# Side-chain replacements in a minibinder against a possible GlcG protein

The surface covered by the binder is a largely nonpolar patch on a possible GlcG protein from Actinomycetes, formed by helices and the loops beside them. The binder is an 84-residue minibinder that meets this patch mainly through its strands. All gains, losses and ties described here, like the structures themselves, are computed estimates rather than measurements; whether any of these designs binds is unknown.

Target sequence: MQNVTITKQSISADAAKRAIEAGEAEAARLGLAASIAILDESGILKALSRMDNSLLSGIQVSQDKAYSSVATQLPTSAWIGVTSASKDFELGLFSIDRICPISGGVPIVLEGRVIGAVGVSGGMPDQDEQIANAAAAVLAS

Starting design: SRLARDEKNLDGKRFVVFAFVKDDEPMAFVIFKDDDGEYEAVPLRPRILSRDGDRVTVEVIGEVDDDDDVERAVKRGIILTVER

The predicted pose of the binder on its target:
């Protein structure tokens, strides 16, 4: 008999707040203002921080990076090999709805399972990923 | 177009095959971590097996120099279904 349902873990609101606080602290340490988005395991927005003086574009870009990360279960930086290898692959990836293959999106992993994702936009791509990693790391066991 | 993915775990080695369709052309690649913990991404060669409305089924085959387990899997071919 097949199971009709599945059980899966999703990030809590309290955990999302803690991830945002850690990301904000790292952005401040870098002297940056950023947008920091937390999506749950289904790709639904859980929390968003728009730091004062951050760029307007970061609101949506941070969410797209988080979505890309939870949808693929990989950091968005994992796509660098694809986008660097061929312009056709790069253009193809940018044509996929809600995929942003730019660094700054990382999955939130608990005991080997992706429970959500962080997306950051506001600095250079490597700085955005540094902030996103700091946010995700506060929830690691 | 949507991004199709197929995650594999062979002998403790995790890798993920991705496929998508752009302008009716399938594209595919495999992503895995190398021994240094760095992500490697390698293009694969897709071949269309069938089309059923918005669904396109592809076989993806390729070569990977950096990992014997990943190479063995992609040389045999991996089948994914992609929605347009």
């Amino acid at each position: 008999m097949q199971n009709v349902t599945i059980t899966k873990q999703s990030i809590s609101a309290d955990a999302a707040k803690r991830a945002i606080e850690a990301g904000e602290a790292e952005a401040a340490r870098l002297g940056l203002a950023a947008s920091i988005a937390i999506l749950d395991e289904s790709g639904i927005l859980k929390a968003l921080s728009r730091m004062d003086n951050s760029l307007l574009s970061g609101i949506q870009v941070s969410q797209d990076k988080a979505y890309s990360s939870v949808a693929t279960q990989l950091p968005t930086s994992a796509w660098i090999g694809v986008t660097s290898a061929s312009k056709d692959f790069e253009l193809g990836l940018f044509s996929i709805d809600r995929i942003c293959p730019i660094s700054g999106g990382v999955p939130i992993v608990l005991e080997g399972r992706v429970i959500g994702a962080v997306g950051v936009s506001g600095g250079m791509p490597d700085q955005d990923e540094q902030i996103a990693n700091a946010a995700a790391a506060v929830l690691a066991s | 177009s949507r991004l199709a993915r197929d995650e594999k775990n062979l002998d403790g080695k995790r890798f993920v095959v991705f496929a998508f369709v752009k302008d009716d052309e399938p594209m595919a690649f495999v992503i895995f971590k190398d021994d240094d913990g760095e992500y490697e991404a390698v293009p694969l060669r897709p071949r269309i097996l069938s089309r059923d409305g918005d669904r396109v089924t592809v076989e993806v085959i390729g070569e990977v120099d950096d990992d014997d387990d990943v190479e063995r899997a992609v040389k045999r071919g991996i089948i994914l279904t992609v929605e347009r």

On the target, T72, Q73, L74 and P75 lie at one side of the patch, A78, W79 and V82 follow along a helix, and D88, F89, L91, G92, L93 and I96 complete it. In the starting model, binder residues F18, F29, I31 and Y39 covered the L74/W79 region, while F20, K22, M27 and P43 lay over the region around F89 and G92. L3 touched W79 and I96, and the side chain of R5 hydrogen-bonded to the backbone of T72. Each variant below was built on the working design, meaning the best design so far, and compared with it.

## 1. L3V + Y39Q

The first variant joined L3V, in a loop, with Y39Q, on strand 4. Predicted affinity fell sharply, and the starting design was kept. Before the change, L3 packed against target W79 and I96, and Y39 against L74, P75 and A78. The variant could not be placed reliably on the target, so its new contacts cannot be read. Exchanging an aromatic side chain for a polar amide on a nonpolar surface may have contributed, but the two effects cannot be separated.

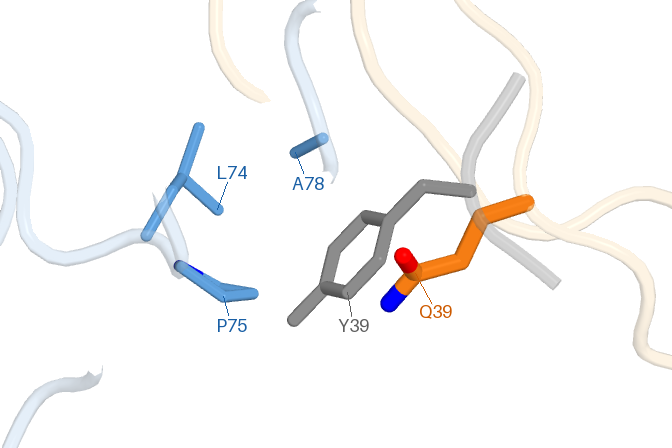
Close-up of Y39Q, with the variant laid onto the earlier design's pose: old side chain gray, new one orange, and target residues L74, P75 and A78 blue. Each close-up shows one of several predicted models, with close polar atoms joined by dashes; the discussion ignores those that don't recur across predictions.

## 2. Y39L

Y39L, tested alone, was predicted to be harmful, though not drastically so, and was not carried forward. Y39 had rested on target L74, P75 and A78; with leucine, the model again gave no dependable placement. Leucine is nonpolar but lacks an aromatic ring, which suggests that the ring itself mattered here.

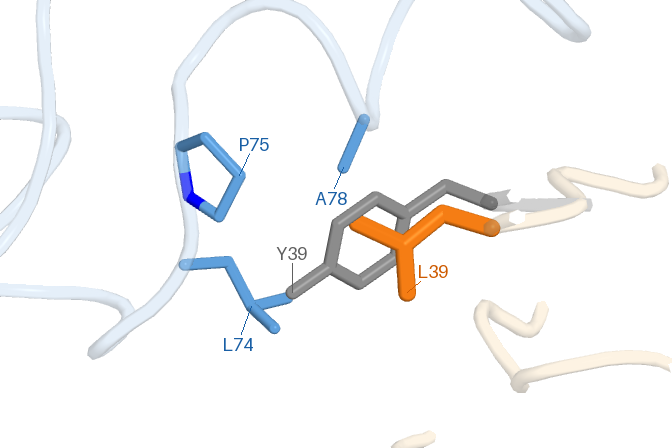
Close-up of Y39L with target residues L74, P75 and A78.

## 3. K22Y

The replacement K22Y, on strand 2, was computed to be favorable, and it entered the working design. K22 had packed on target L91 and G92; Y22 kept both contacts and added S95. Elsewhere, binder V16 gained a contact with L74. A plausible reason is that tyrosine's ring offers a broader packing surface than lysine's flexible chain.

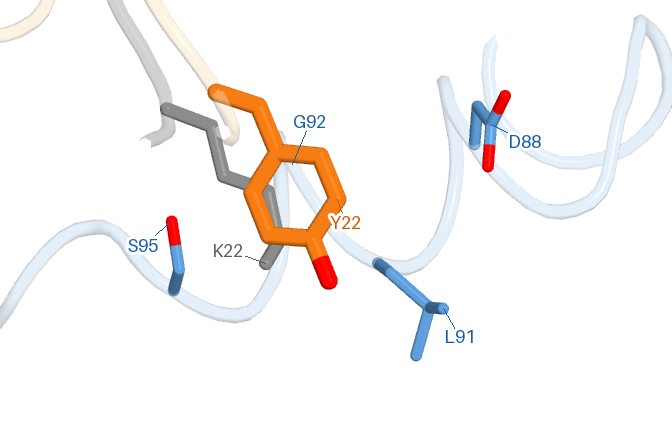
Close-up of K22Y with target residues D88, L91, G92 and S95.

## 4. F18N

F18N, also on strand 2, was predicted to be strongly deleterious, so F18 stayed. The phenylalanine had packed against target T72, L74 and W79. No trustworthy pose was obtained with asparagine. The likely problem is a small, polar side chain where a large aromatic one had covered nonpolar surface.

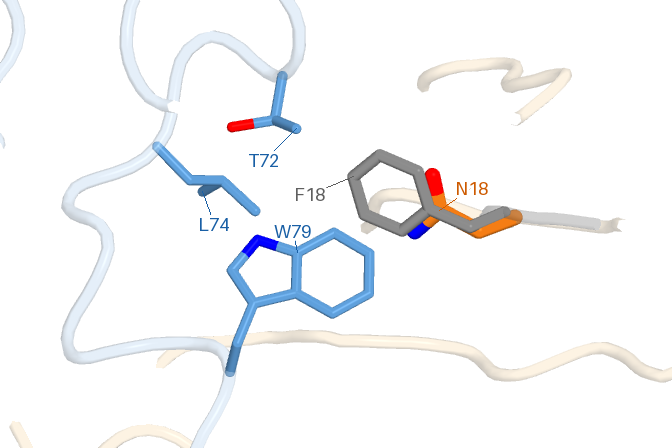
Close-up of F18N, with the variant laid onto the earlier design's pose, and target residues T72, L74 and W79.

## 5. R14K + Y22K

This variant paired R14K with Y22K, both on strand 2, and predicted affinity fell; neither replacement was kept. The R14 side chain had hydrogen-bonded to the backbone of target Q73, whereas K14 made no lasting contact. K22 still touched L91, G92 and S95, as Y22 had. V16 lost L74 and F18 lost W79. The missing hydrogen bond may have counted against the pair, but the blame cannot be assigned to one replacement.

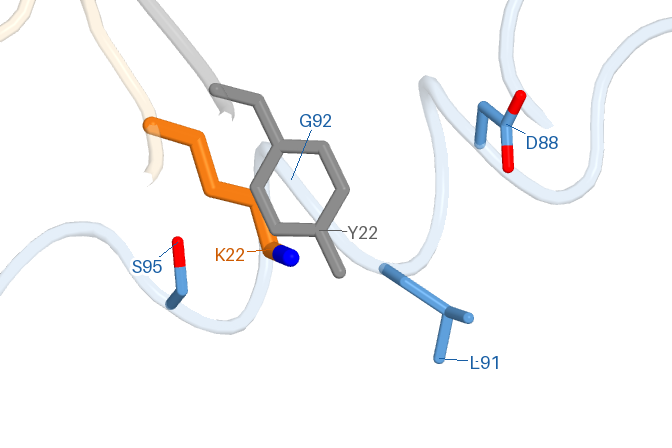
Close-up of Y22K with target residues D88, L91, G92 and S95.

## 6. F20L + F29V

Together, F20L on strand 2 and F29V on strand 3 were predicted to be beneficial, and both were carried forward. F20 had packed on target G92 and I96; L20 met F89, G92 and L93 instead. F29 had touched V82 and F89, while V29 retained only F89. Binder L3 moved from W79 to L93, and P43 from F89 to A85. Smaller nonpolar side chains may have allowed a better fit, but this variant does not show which replacement helped.

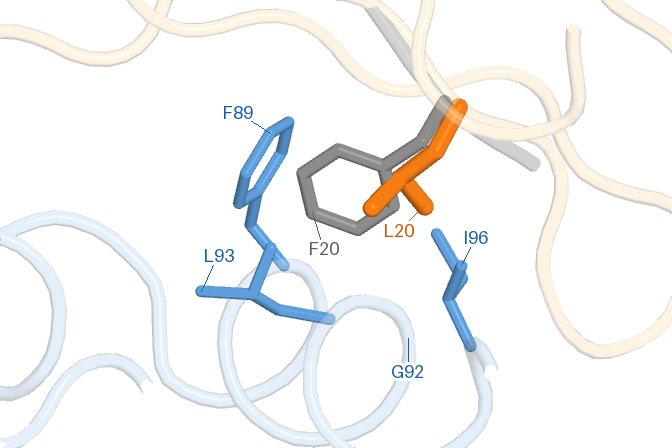
Close-up of F20L with target residues F89, G92, L93 and I96.

## 7. R2E + I31V

R2E, in a loop, came with I31V, on strand 3. The pair was computed to be highly unfavorable, and the working design did not change. R2 had hydrogen-bonded through its side chain to both the backbone and the side chain of target S95, and had packed on I96; E2 retained only a marginal contact with I96. I31 had covered L74 and W79, but the shorter V31 kept only L74. Losing the arginine's polar contacts is one likely cause, and the smaller nonpolar side chain may be another.

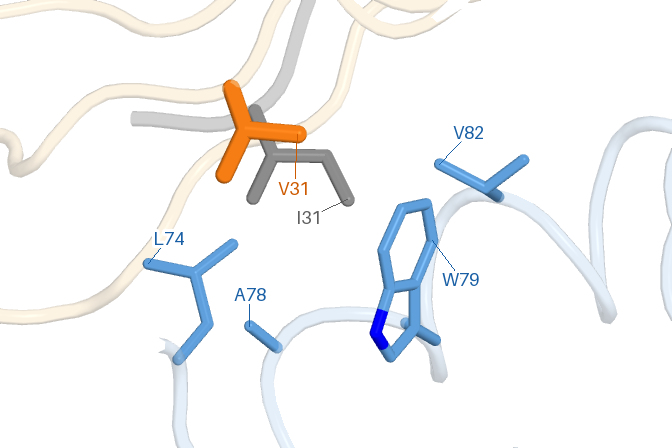
Close-up of I31V with target residues L74, A78, W79 and V82.

## 8. P43F

P43F, on strand 4, was predicted to be helpful and became part of the working design. P43 had touched only A85 of the target; F43 packed on V82, A85, S86 and F89. Around it, V29 gained W79 and V82, and I31 gained V82, while A41 lost G81 and V82. The larger aromatic side chain probably covered more of this mostly nonpolar surface.

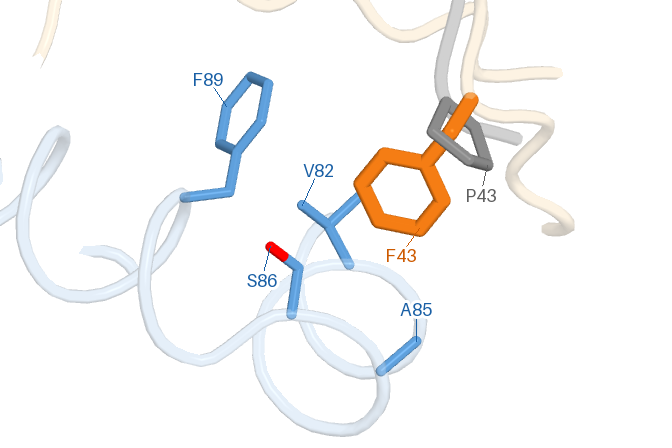
Close-up of P43F with target residues V82, A85, S86 and F89.

## 9. R5H + F43Y

With R5H on strand 1 and F43Y on strand 4, predicted affinity dropped steeply, and both replacements were set aside. The R5 side chain had hydrogen-bonded to the backbone of target T72 and packed on T72 and Q73; H5 had only a faint contact with A71. Y43 gained a side-chain hydrogen bond to the backbone of V82 and kept V82, S86 and F89, but lost A85. The lost arginine contacts offer a plausible explanation, although a cost from tyrosine cannot be excluded.

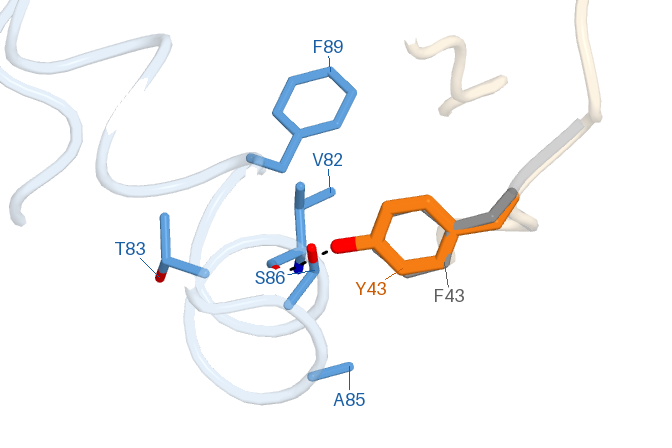
Close-up of F43Y with target residues V82, T83, A85, S86 and F89.

## 10. F18M

F18M was predicted to be markedly harmful on its own, so phenylalanine remained. F18 packed on target T72, L74 and W79; M18 held T72 and W79 but not L74. Binder A41 gained V82, while V29 lost W79. Methionine is nonpolar, so the loss of the aromatic ring may be what mattered.

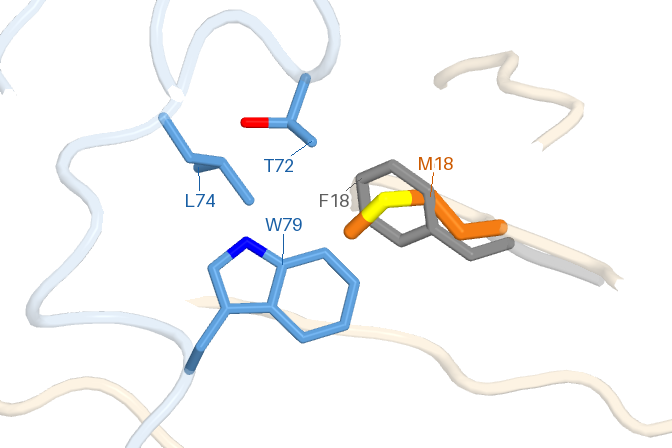
Close-up of F18M with target residues T72, L74 and W79.

## 11. F18W + Y22E

F18W and Y22E, both on strand 2, were together computed to be severely unfavorable, leaving the working design as it was. W18 kept target T72 and W79 and reached I96, but lost L74. Y22 had packed on D88, L91 and G92; E22 touched only D88, which carries the same negative charge. R2 also lost its contacts with S95 and I96. Charge repulsion near D88 may have contributed, but the effect of tryptophan was not isolated.

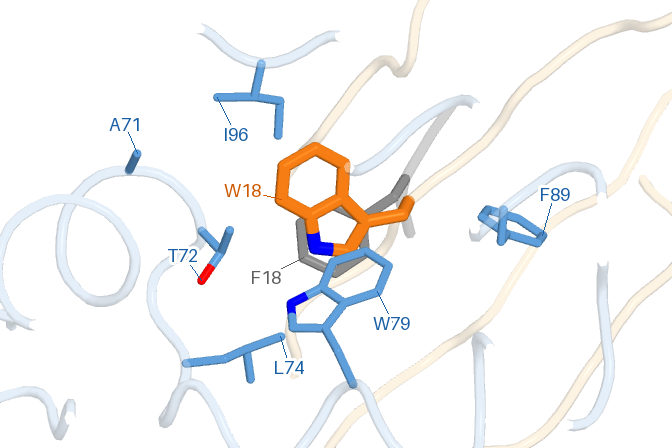
Close-up of F18W with target residues A71, T72, L74, W79, F89 and I96.

## 12. R14G + F43Y

The combination of R14G and F43Y was predicted to be strongly deleterious and was not adopted. The R14 side chain had hydrogen-bonded to the backbone of target Q73; glycine has no side chain to replace that contact. Y43 retained V82, A85, S86 and F89 and gained a side-chain hydrogen bond to the V82 backbone. The loss at position 14 is the more visible change, yet the pair leaves each contribution unresolved.

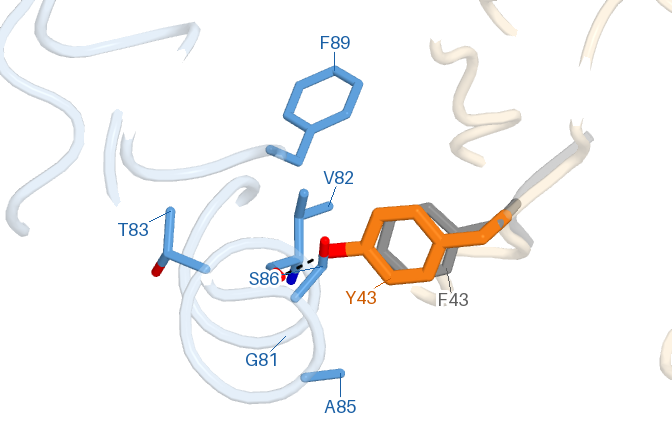
Close-up of F43Y with target residues G81, V82, T83, A85, S86 and F89.

## 13. D52E

D52E, on strand 5, was predicted to be neutral, and D52 was retained. Neither side chain had a steady contact with the target. The replacement also preserved the negative charge, in keeping with the absence of a predicted effect.

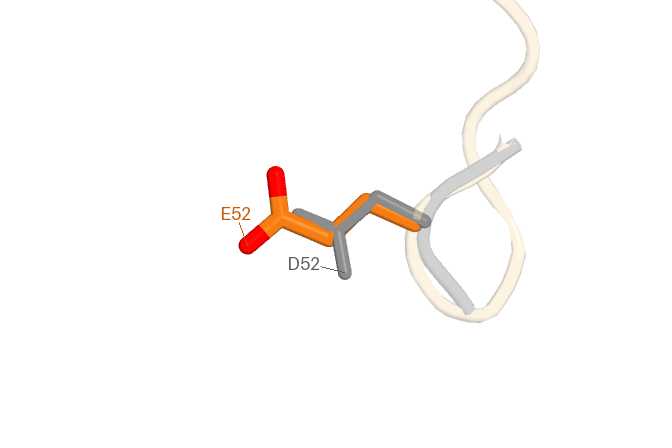
Close-up of D52E, with no target residue close enough to be drawn.

## 14. L3F + M27I

Predicted affinity fell greatly when L3F, in a loop, was combined with M27I, on strand 3; the working design stood. L3 had packed on target L93, whereas F3 shifted to A71, T72, I96 and I99. I27 kept the contacts of M27 with D88 and F89. The larger ring at position 3 may have fitted poorly, but the contacts listed do not explain so large a loss.

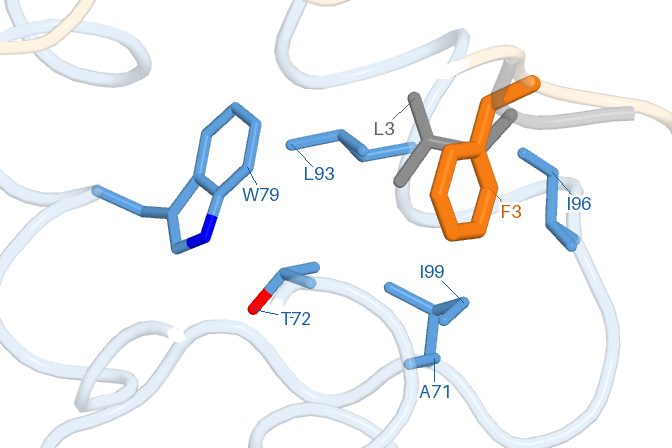
Close-up of L3F with target residues A71, T72, W79, L93, I96 and I99.

## 15. D65E

D65E, in a loop, was computed to make no real difference, and D65 stayed. Neither version had a steady contact with the target. As both side chains are acidic and lie away from the interface, a negligible effect is reasonable.

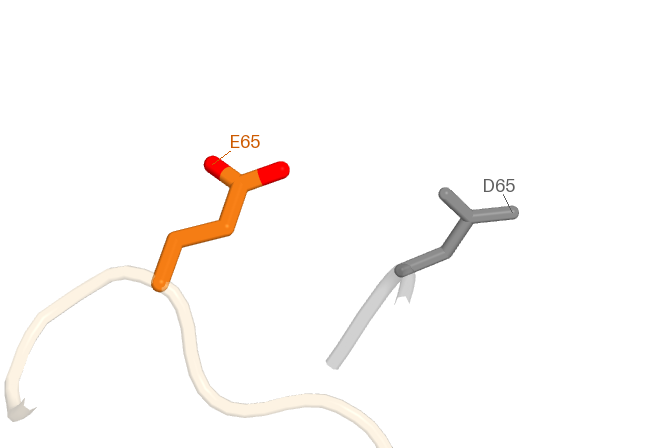
Close-up of D65E, with the old binder laid onto the new pose and no target residue close enough to be drawn.

## 16. V29F

V29F, which restored the starting residue on strand 3, was predicted to be very harmful; valine was kept. Both V29 and F29 packed on target W79, V82 and F89. L3 gained W79, I31 gained A78 and A41 gained G81, so contacts alone do not account for the fall. The bulkier ring may have been poorly accommodated in the changed interface.

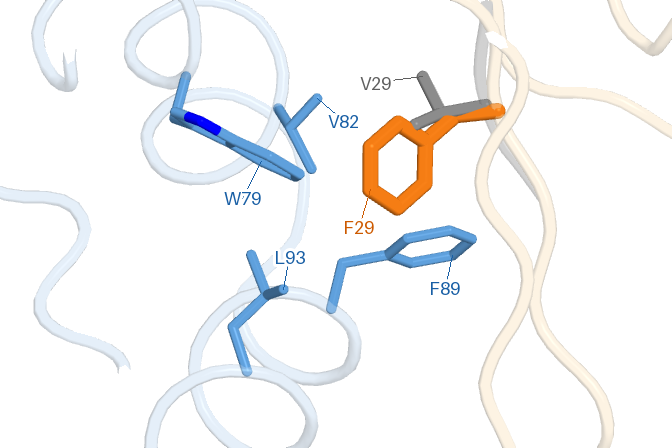
Close-up of V29F with target residues W79, V82, F89 and L93.

## 17. I79T

I79T, on strand 7, was predicted to be harmless but no improvement, so I79 remained. Neither isoleucine nor threonine had a steady contact with the target. The position's distance from the interface probably explains why the change in polarity had little predicted effect.

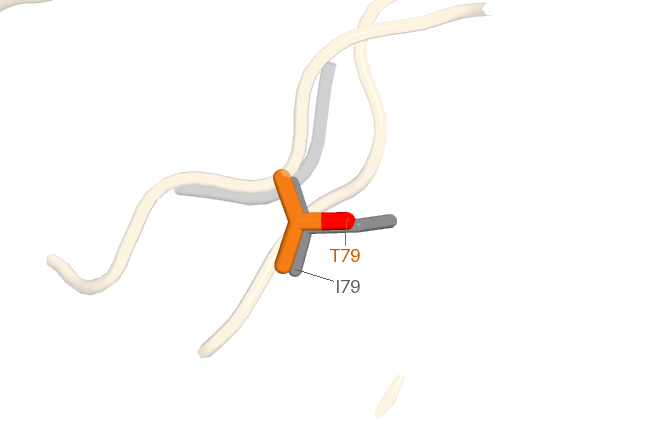
Close-up of I79T, with no target residue close enough to be drawn.

## 18. Y22K

Y22K, this time alone, left predicted affinity about level, and Y22 was retained. Y22 packed on target D88, L91 and G92; K22 kept L91 and G92. The earlier advantage of tyrosine was therefore not evident in this later setting, perhaps because lysine's long chain could still cover part of the same surface.

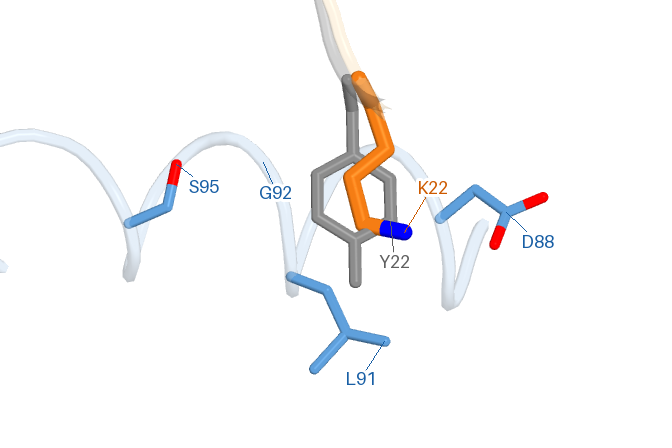
Close-up of Y22K with target residues D88, L91, G92 and S95.

## 19. V29T

V29T was predicted to be severely deleterious, and V29 was kept. Valine had packed on target W79, V82 and F89, but the threonine variant had no reliable placement. The two side chains are similar in size, so threonine's polarity is the likelier difficulty on this nonpolar surface.

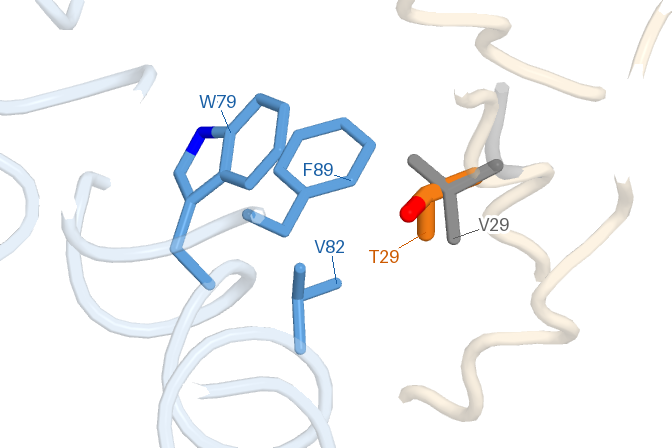
Close-up of V29T, with the variant laid onto the earlier design's pose, and target residues W79, V82 and F89.

## The final design

The overall best was the design reached with P43F. It carries K22Y, F20L, F29V and P43F, and its predicted affinity is far above that of the starting design.

Final design: SRLARDEKNLDGKRFVVFALVYDDEPMAVVIFKDDDGEYEAVFLRPRILSRDGDRVTVEVIGEVDDDDDVERAVKRGIILTVER

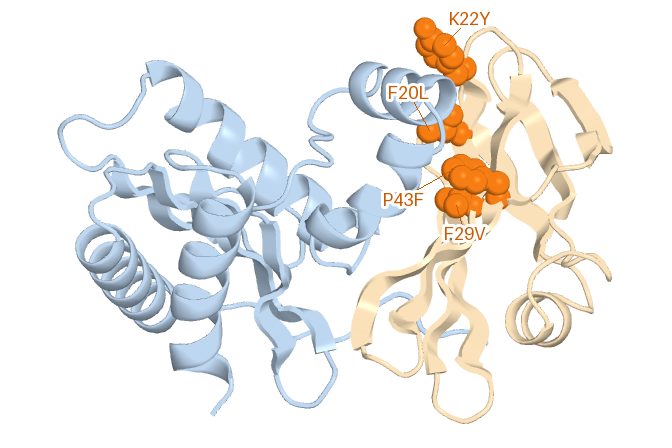
The whole final complex, with the target pale blue, the binder pale orange, and the side chains that differ from the start shown as orange spheres.

## What this target wants from a binder

The predictions favor an aromatic residue at binder position 18, over target T72, L74 and W79: phenylalanine outranked asparagine and methionine, while tryptophan was tested only beside Y22E. Tyrosine is favored at 39, against L74, P75 and A78. At 29, near W79, V82 and F89, the final interface favors compact, nonpolar valine over phenylalanine or threonine. Phenylalanine at 43 suits the surface of V82, A85, S86 and F89 better than proline; tyrosine there remains unresolved.

Leucine at 20 belongs to a favorable pair, without separate proof of its value. Position 22 tolerates tyrosine or lysine in the final setting, but an acidic residue near D88 looks risky. Arginines at 2, 5 and 14 are worth keeping for their side-chain hydrogen bonds to S95, T72 and Q73, although their replacements were tested only in pairs. The same doubt applies to keeping leucine at 3 and isoleucine at 31. The predictions advise against polar side chains on the nonpolar patch and against assuming that more contacts mean a better design. Positions 52, 65 and 79, away from the target, accepted the replacements tried but offered no predicted gain.